User: A tryptophan sits at one edge of this site, meeting the binder through its backbone rather than its ring. The target is a barstar (barnase inhibitor) domain-containing protein from Parabacteroides, paired with a 70-residue minibinder.

Target: MENIFFVKYPRMYLVEDTFIGYVYKVRDKMDLFLNLSKALVFPNYFGENWDALCEVYRDFDWISNNDIVIIHEDLSLLDEYDLRMYLKIIKITLSFWAGFNDHSVCFIFSEKDKKRIMDVVDLMK

Starting binder: MSAKKLSAPEMDQAITVKVVQIFMAKRRGNLPALRQILEQLEEYIEANPGSEELKELYQELEAYIEEKEQ

Predicted starting complex, target first:
């Protein structure tokens, strides 16, 4: 999956003409929804569930930048079930934007989360 | 401005920014932008000759550009 990257030092990177959503350490599913909502400025109608996340991740009309980078500082406390649900939504999101030119979306994760994430990603192939 | 010698966290940041820029330029098919990034990587490598990560990124990008320009 060419749209996801792993870094040793997750940071609020500055990239010209790019919307950067920096998502601080996540403690559980509800914290994930809260931190995503803050980082990506989700609209008022966000329902704080997996289906709602899938909808907003395929929308982004409130973001004027074409290029969007979502950076996860730390997902180590997210349980295995919620991590799998989130990564399924990420896969759907990346497939969706591959077919549209309104936005280009990529994800940056911490290297410390790499094994957990890749184990799930490899199972979805 | 000229690239400078970078600490390990600064190197990780510089590489990450370039990786994102490469992804976005590839998505658009923008070969001129990819060549500009290649030139910027040369400057970083000159200032940081011990970085295997920079050299690997440079080589991968160079190979990609050559393949697409055939």
């Amino acid at each position: 999956m060419e749209n996801i990257f792993f870094v040793k030092y997750p940071r609020m990177y500055l990239v010209e003409d790019t919307f950067i959503g920096y998502v601080y350490k996540v403690r559980d599913k509800m914290d994930l929804f809260l931190n995503l909502s803050k980082a990506l400025v989700f609209p008022n109608y966000f329902g704080e569930n997996w289906d709602a996340l899938c909808e907003v991740y395929r929308d982004f009309d409130w973001i004027s930048n074409n290029d969007i980078v979502i950076i996860h500082e730390d997902l180590s406390l997210l349980d295995e079930y919620d991590l799998r649900m989130y990564l399924k939504i990420i896969k759907i999101t990346l497939s969706f934007w591959a077919g549209f030119n309104d936005h280009s979306v990529c994800f940056i994760f911490s290297e410390k989360d790499k094994k957990r994430i890749m184990d799930v990603v490899d199972l979805m192939k | 401005m000229s690239a400078k010698k970078l600490s390990a966290p600064e190197m990780d940041q510089a590489i990450t920014v370039k990786v994102v820029q490469i992804f976005m330029a590839k998505r658009r098919g923008n070969l001129p932008a990819l060549r500009q990034i290649l030139e910027q990587l040369e400057e970083y490598i000159e200032a940081n000759p011990g970085s295997e990560e920079l050299k690997e990124l440079y080589q991968e990008l160079e190979a990609y550009i050559e393949e697409k320009e055939q």

How do they meet?

Advisor: The binder's first helix lies across the target's strands and neighbouring loops. All structures and binding changes here are computed by a model, not measured. Each design mutates the running best, initially the starting binder, and its mutations carry forward only if the prediction improves.

User: What does Q13A/R28S do?

Advisor: Predicted affinity is far lower, with no reliable pose. Binder Gln13 originally rests against target Arg11 and Tyr13, while binder Arg28 forms a salt bridge with target Asp67. The shorter replacements probably cannot reach those partners.

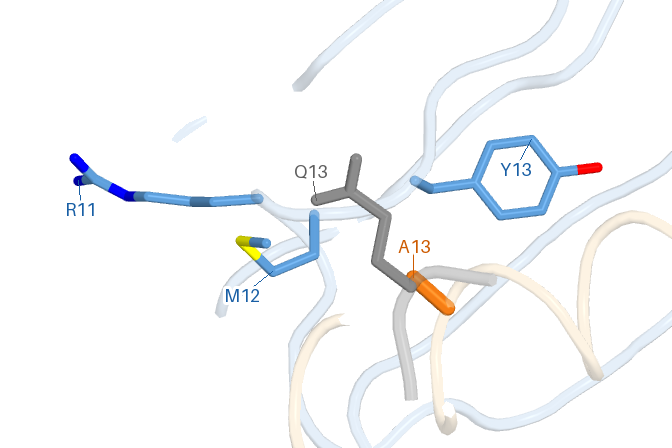
Q13A beside target Arg11 and Tyr13, with the old side chain gray, the new one orange and target residues blue. Here and below, any dashes link polar atoms that lie close in one sampled model; the text follows the consensus of the predictions, so the two can differ.

User: And V19W/V20M?

Advisor: The modelled interaction gets much weaker. Binder Trp19 still meets target Phe5, and Met20 reaches beyond target Val15 to Tyr13, Val69 and Ile108. However, binder Gln13, Phe23 and Met24 each lose contact elsewhere, suggesting that the added bulk unsettles the helix.

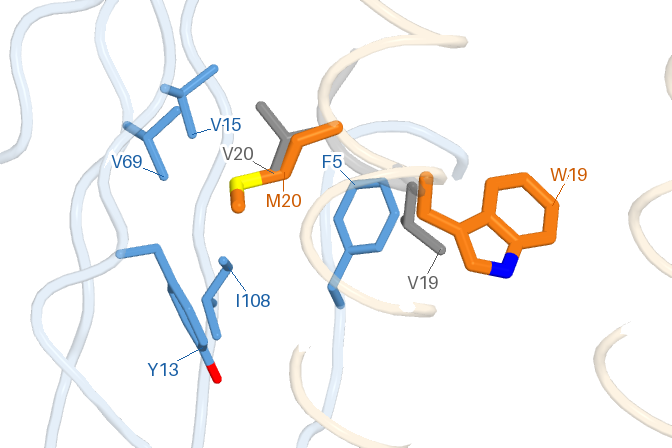
V19W/V20M among target Phe5, Tyr13, Val15, Val69 and Ile108.

User: How does P9E/D12E/F23V fare?

Advisor: It is predicted to bind far worse and cannot be placed confidently. Binder Pro9 and Asp12 normally contact target Tyr9, and binder Phe23 covers target Asn3, Phe5 and Cys106. Both patches change together, so the cause is unresolved.

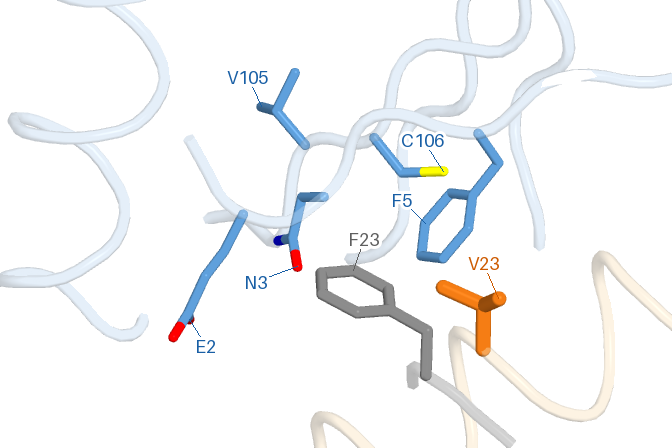
F23V near target Asn3, Phe5 and Cys106.

User: What about D12A/R27I?

Advisor: Predicted affinity is much lower, and the pose is uncertain. Binder Asp12 hydrogen-bonds to the target backbone at Tyr9, as Arg27 does at target Trp97 and Phe100. Nonpolar side chains cannot make those bonds, which may explain the loss.

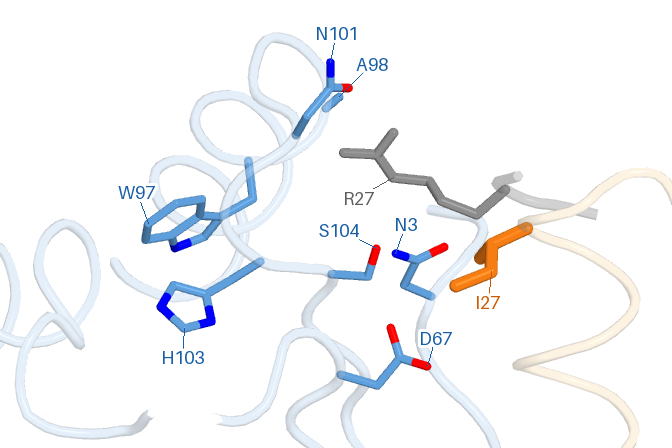
R27I near target Trp97, Ala98 and Ser104.

User: What happens with V17R/V20Q?

Advisor: The modelled interaction becomes far weaker, without a dependable pose. Both binder valines sit against target Val15, a nonpolar surface that probably accommodates long polar side chains poorly.

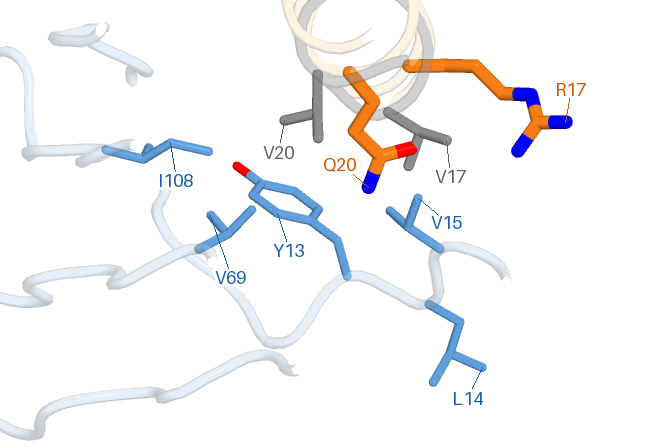
V17R/V20Q beside target Tyr13, Val15 and Ile108.

User: And A8L/R28M?

Advisor: This design is predicted to bind much worse, and its placement is unclear. Binder Ala8 only grazes target Tyr9, so losing the charge that pairs with target Asp67 seems the likelier cause.

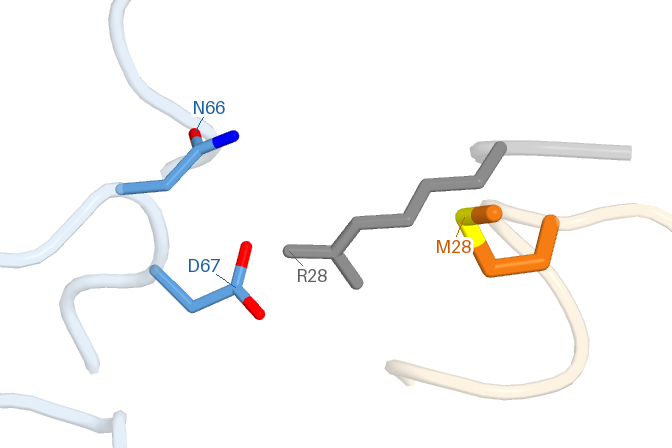
R28M beside target Asn66 and Asp67.

User: How about V17K/E53D?

Advisor: Predicted affinity is far lower, with no trustworthy pose. Glu53, in the binder's third helix, has no lasting target contact. Suspicion therefore falls on replacing binder Val17 with a charged residue beside target Tyr13 and Val15.

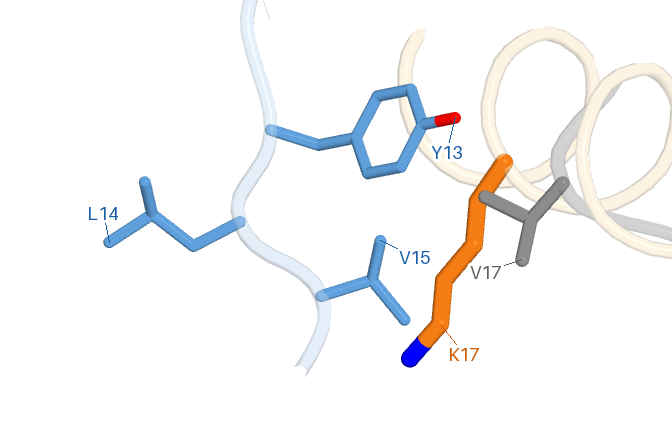
V17K beside target Tyr13, Leu14 and Val15.

User: What comes of A8P/P9M/R27K?

Advisor: Predicted affinity is about the same. Binder Pro8 still only brushes target Tyr9, while Met9 gains contact with target Arg11 as binder Gln13 loses it. Binder Lys27 keeps the backbone bonds to target Trp97 and Phe100 and adds bonds to His103 and Ser104, so lysine seems a workable donor.

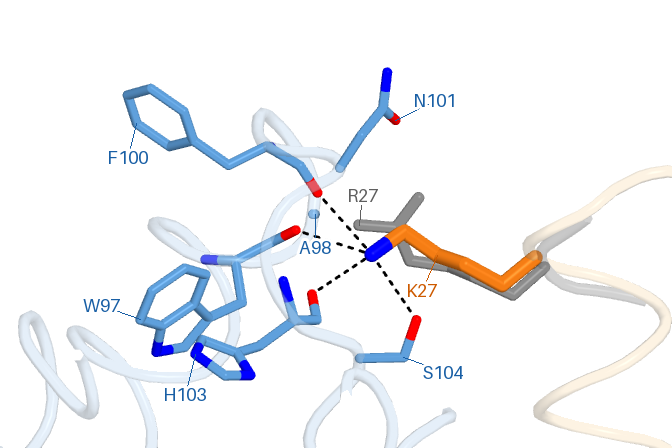
R27K among target Trp97, Phe100, His103 and Ser104.

User: And V17F/F23I/E53R?

Advisor: The modelled interaction gets far weaker. Binder Phe17 additionally reaches target Ile20, but Ile23 retains only target Phe5, and binder Arg53 stays uninvolved. Despite some gains elsewhere, binder Val20 loses target Val15 and binder Asp12 loses target Lys8, perhaps because the new ring crowds the interface.

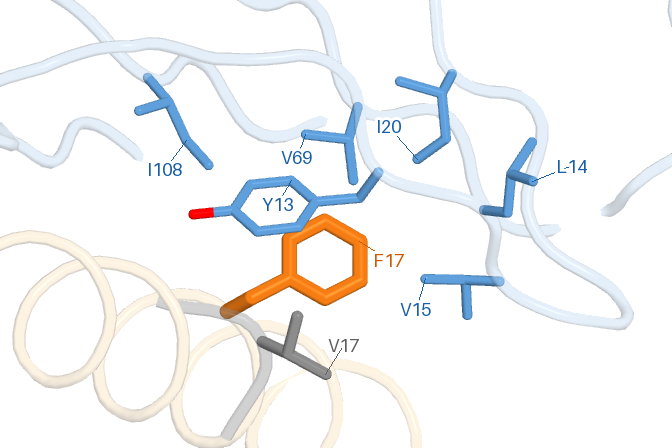
V17F near target Tyr13, Val15 and Ile20.

User: What does M24F/A33K do?

Advisor: It is predicted to bind far better and becomes the running best. Binder Phe24 keeps methionine's contacts with target Asp67 and Ser104 and adds Thr18, Val69 and Cys106. Lys33, in the binder's second helix, merely skims target Glu16, so the broad ring's fit against the strands is the likelier explanation.

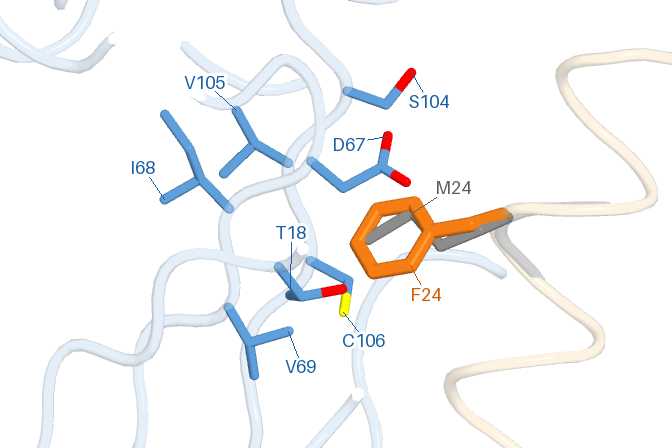
M24F among target Thr18, Asp67, Val69, Ser104 and Cys106.

User: How does Q13E/F23V/K33F fare?

Advisor: Predicted affinity is higher, making this the running best. Binder Glu13 turns glutamine's hydrogen bond with target Arg11 into a salt bridge and stays against Tyr13. Binder Val23 keeps only target Phe5, and binder Phe33 has no steady partner. The charge pair may outweigh the lost packing, though no mutation is isolated.

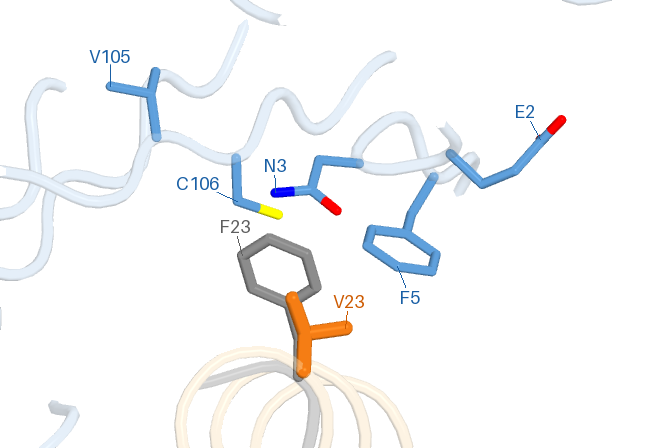
F23V beside target Asn3, Phe5, Val105 and Cys106.

User: What about A8S/R28T?

Advisor: The modelled interaction gets weaker. Binder Ser8, like alanine, hardly meets target Tyr9. Binder Thr28 gives up arginine's hydrogen bond to target Asn66 and salt bridge with Asp67, the probable cost.

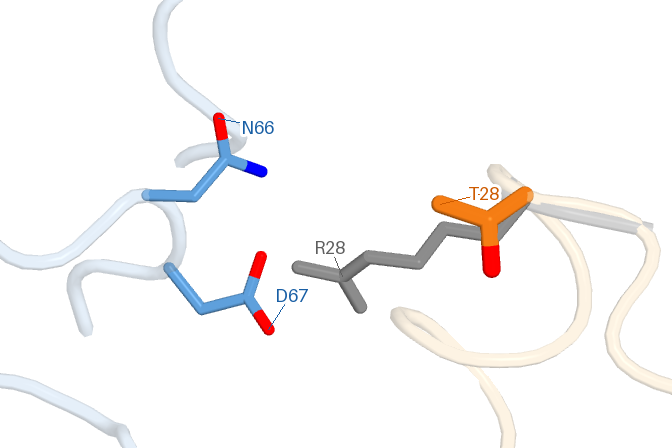
R28T beside target Asn66 and Asp67.

User: And P9E/R27K?

Advisor: It is predicted to bind about equally well, so neither mutation is kept. Binder Glu9 stays on target Tyr9 and adds a salt bridge with Arg11, without evident benefit. Binder Lys27 trades bonds to target Ala98 and Asn101 for His103 and Ser104.

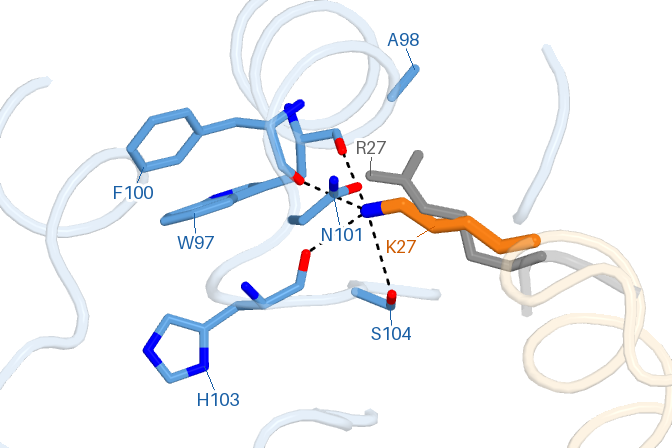
R27K among target Ala98, Asn101, His103 and Ser104.

User: What happens with R27L/R28Y?

Advisor: Predicted affinity is far lower, and no convincing pose emerges. Leucine cannot donate side-chain bonds to the target backbone around Trp97, and tyrosine lacks the charge to pair with target Asp67. Both losses plausibly contribute.

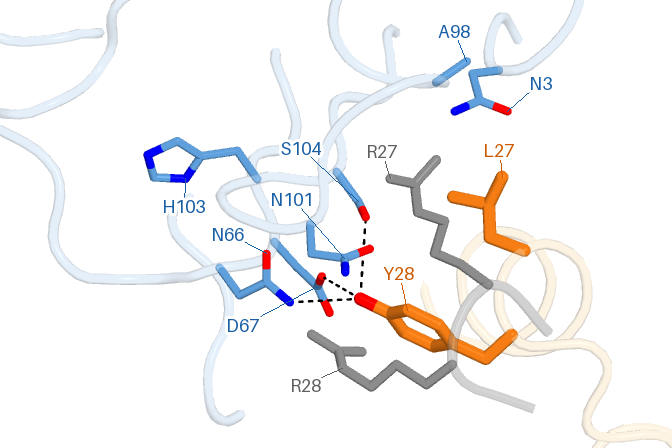
R27L/R28Y near target Asn66, Asp67, Ala98 and Asn101.

User: How about S2N/P9E/R27K?

Advisor: The modelled interaction is essentially unchanged. Binder position 2, in a loop, makes no steady contact either way. Binder Glu9 again pairs with target Arg11, and binder Lys27 repeats its exchange of hydrogen bonds.

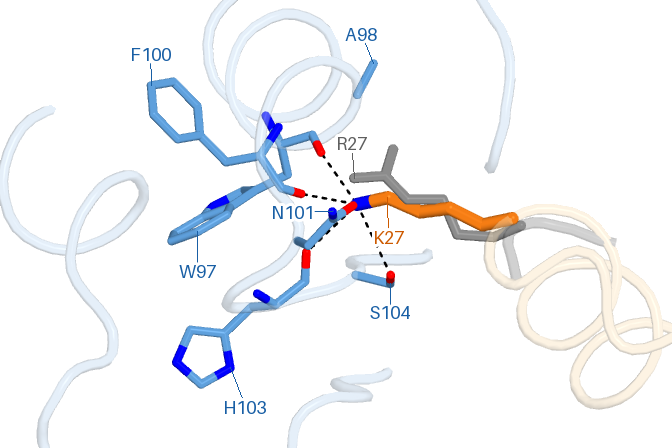
R27K near target Trp97, Phe100 and His103.

User: And V20R/V23A/R28M?

Advisor: This design is predicted to bind far worse, with its pose unresolved. It introduces charge where the binder meets target Val15, trims the side chain facing Phe5 and removes the partner of Asp67. Any of these could matter.

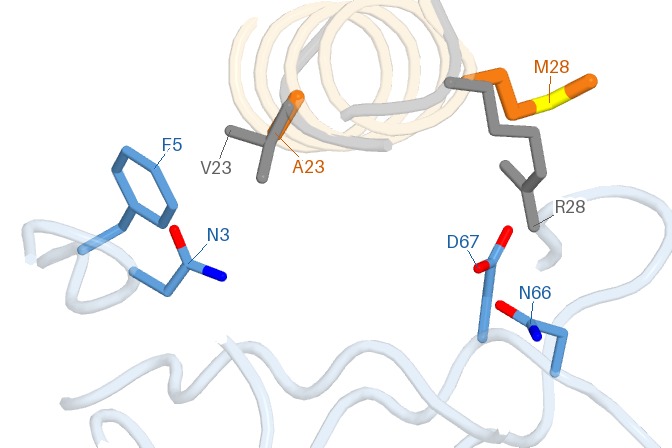
V23A/R28M laid onto the earlier design's pose, near target Phe5, Asn66 and Asp67.

User: What comes of R27K/E56K?

Advisor: Predicted affinity stays roughly level. Binder position 56, in the third helix, has no regular target contact before or after. Binder Lys27 preserves the bonds to target Trp97 and Phe100, again suggesting that it can stand in for arginine.

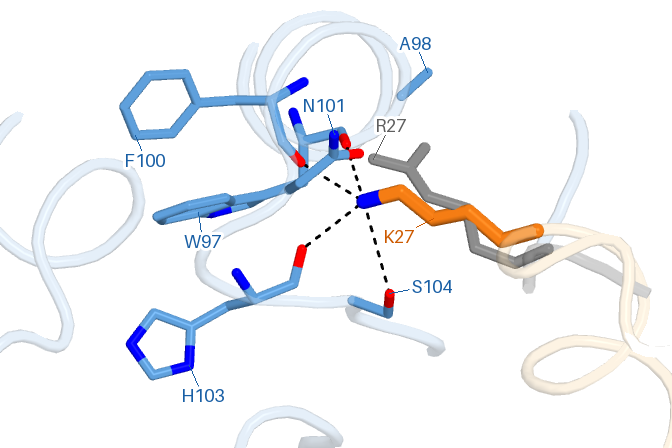
R27K beside target Trp97, Phe100 and Ser104.

User: What does T16V/V19D do?

Advisor: The modelled interaction gets much weaker, leaving no reliable placement. Binder Thr16, which lies against target Val7 and Tyr13, loses its hydroxyl, while binder Val19 becomes charged beside target Phe5. Burying aspartate is probably costly, but the effects are not separated.

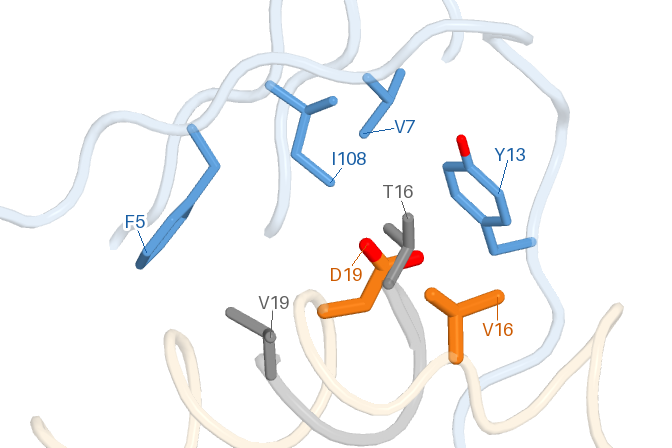
T16V/V19D laid onto the earlier design's pose, near target Phe5, Val7 and Tyr13.

User: And D12N/V20Y?

Advisor: Predicted affinity is far lower. Binder Asn12 lacks aspartate's backbone bonds to target Lys8 and Tyr9, and binder Tyr20 meets target Ile108 instead of Val15. The pose shifts, perhaps to accommodate the ring. Binder Glu53 gains a salt bridge with target Lys8, but binder Pro9, Thr16 and Val17 lose contacts.

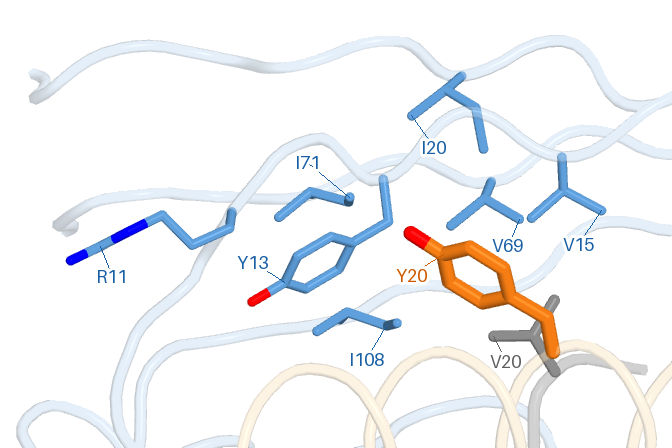
V20Y among target Tyr13, Val15 and Ile108.

User: Which design is best overall?

Advisor: The one carrying Q13E/F23V/M24F/A33F relative to the start. It is predicted to bind far better than the starting binder, with a confidently modelled interface.

Final binder: MSAKKLSAPEMDEAITVKVVQIVFAKRRGNLPFLRQILEQLEEYIEANPGSEELKELYQELEAYIEEKEQ

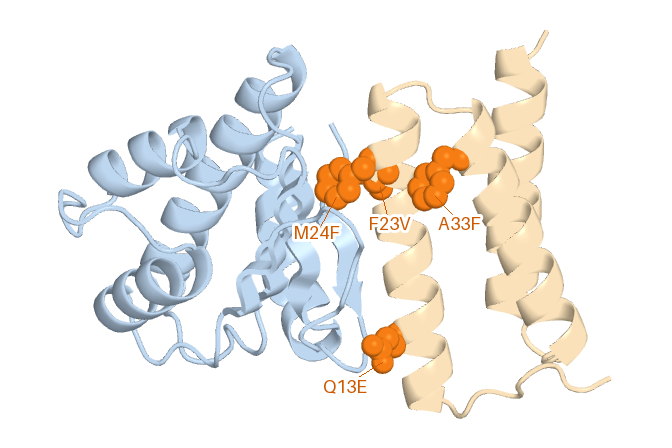
The final complex, with the target pale blue, the binder pale orange and side chains that differ from the start as orange spheres.

User: What does this target want from a binder?

Advisor: The predictions favor a helix with a nonpolar middle and polar anchors at both ends. In the middle, binder Thr16 and valines 17, 19 and 20 fit against target Phe5, Val7, Tyr13 and Val15. Valine can suffice at binder position 23, while an aromatic ring appears preferred at 24, reaching target Val69 and Cys106.

At one end, binder Asp12 bonds to the target backbone and Glu13 pairs with target Arg11. At the other, binder position 27 takes arginine or lysine to donate bonds around target Trp97, and binder Arg28 pairs with target Asp67.

The predictions argue against bulky or charged replacements for the central valines, nonpolar residues at binder position 27, and giving up binder Asp12 or Arg28. Because the mutations come in combinations, these preferences remain inferences.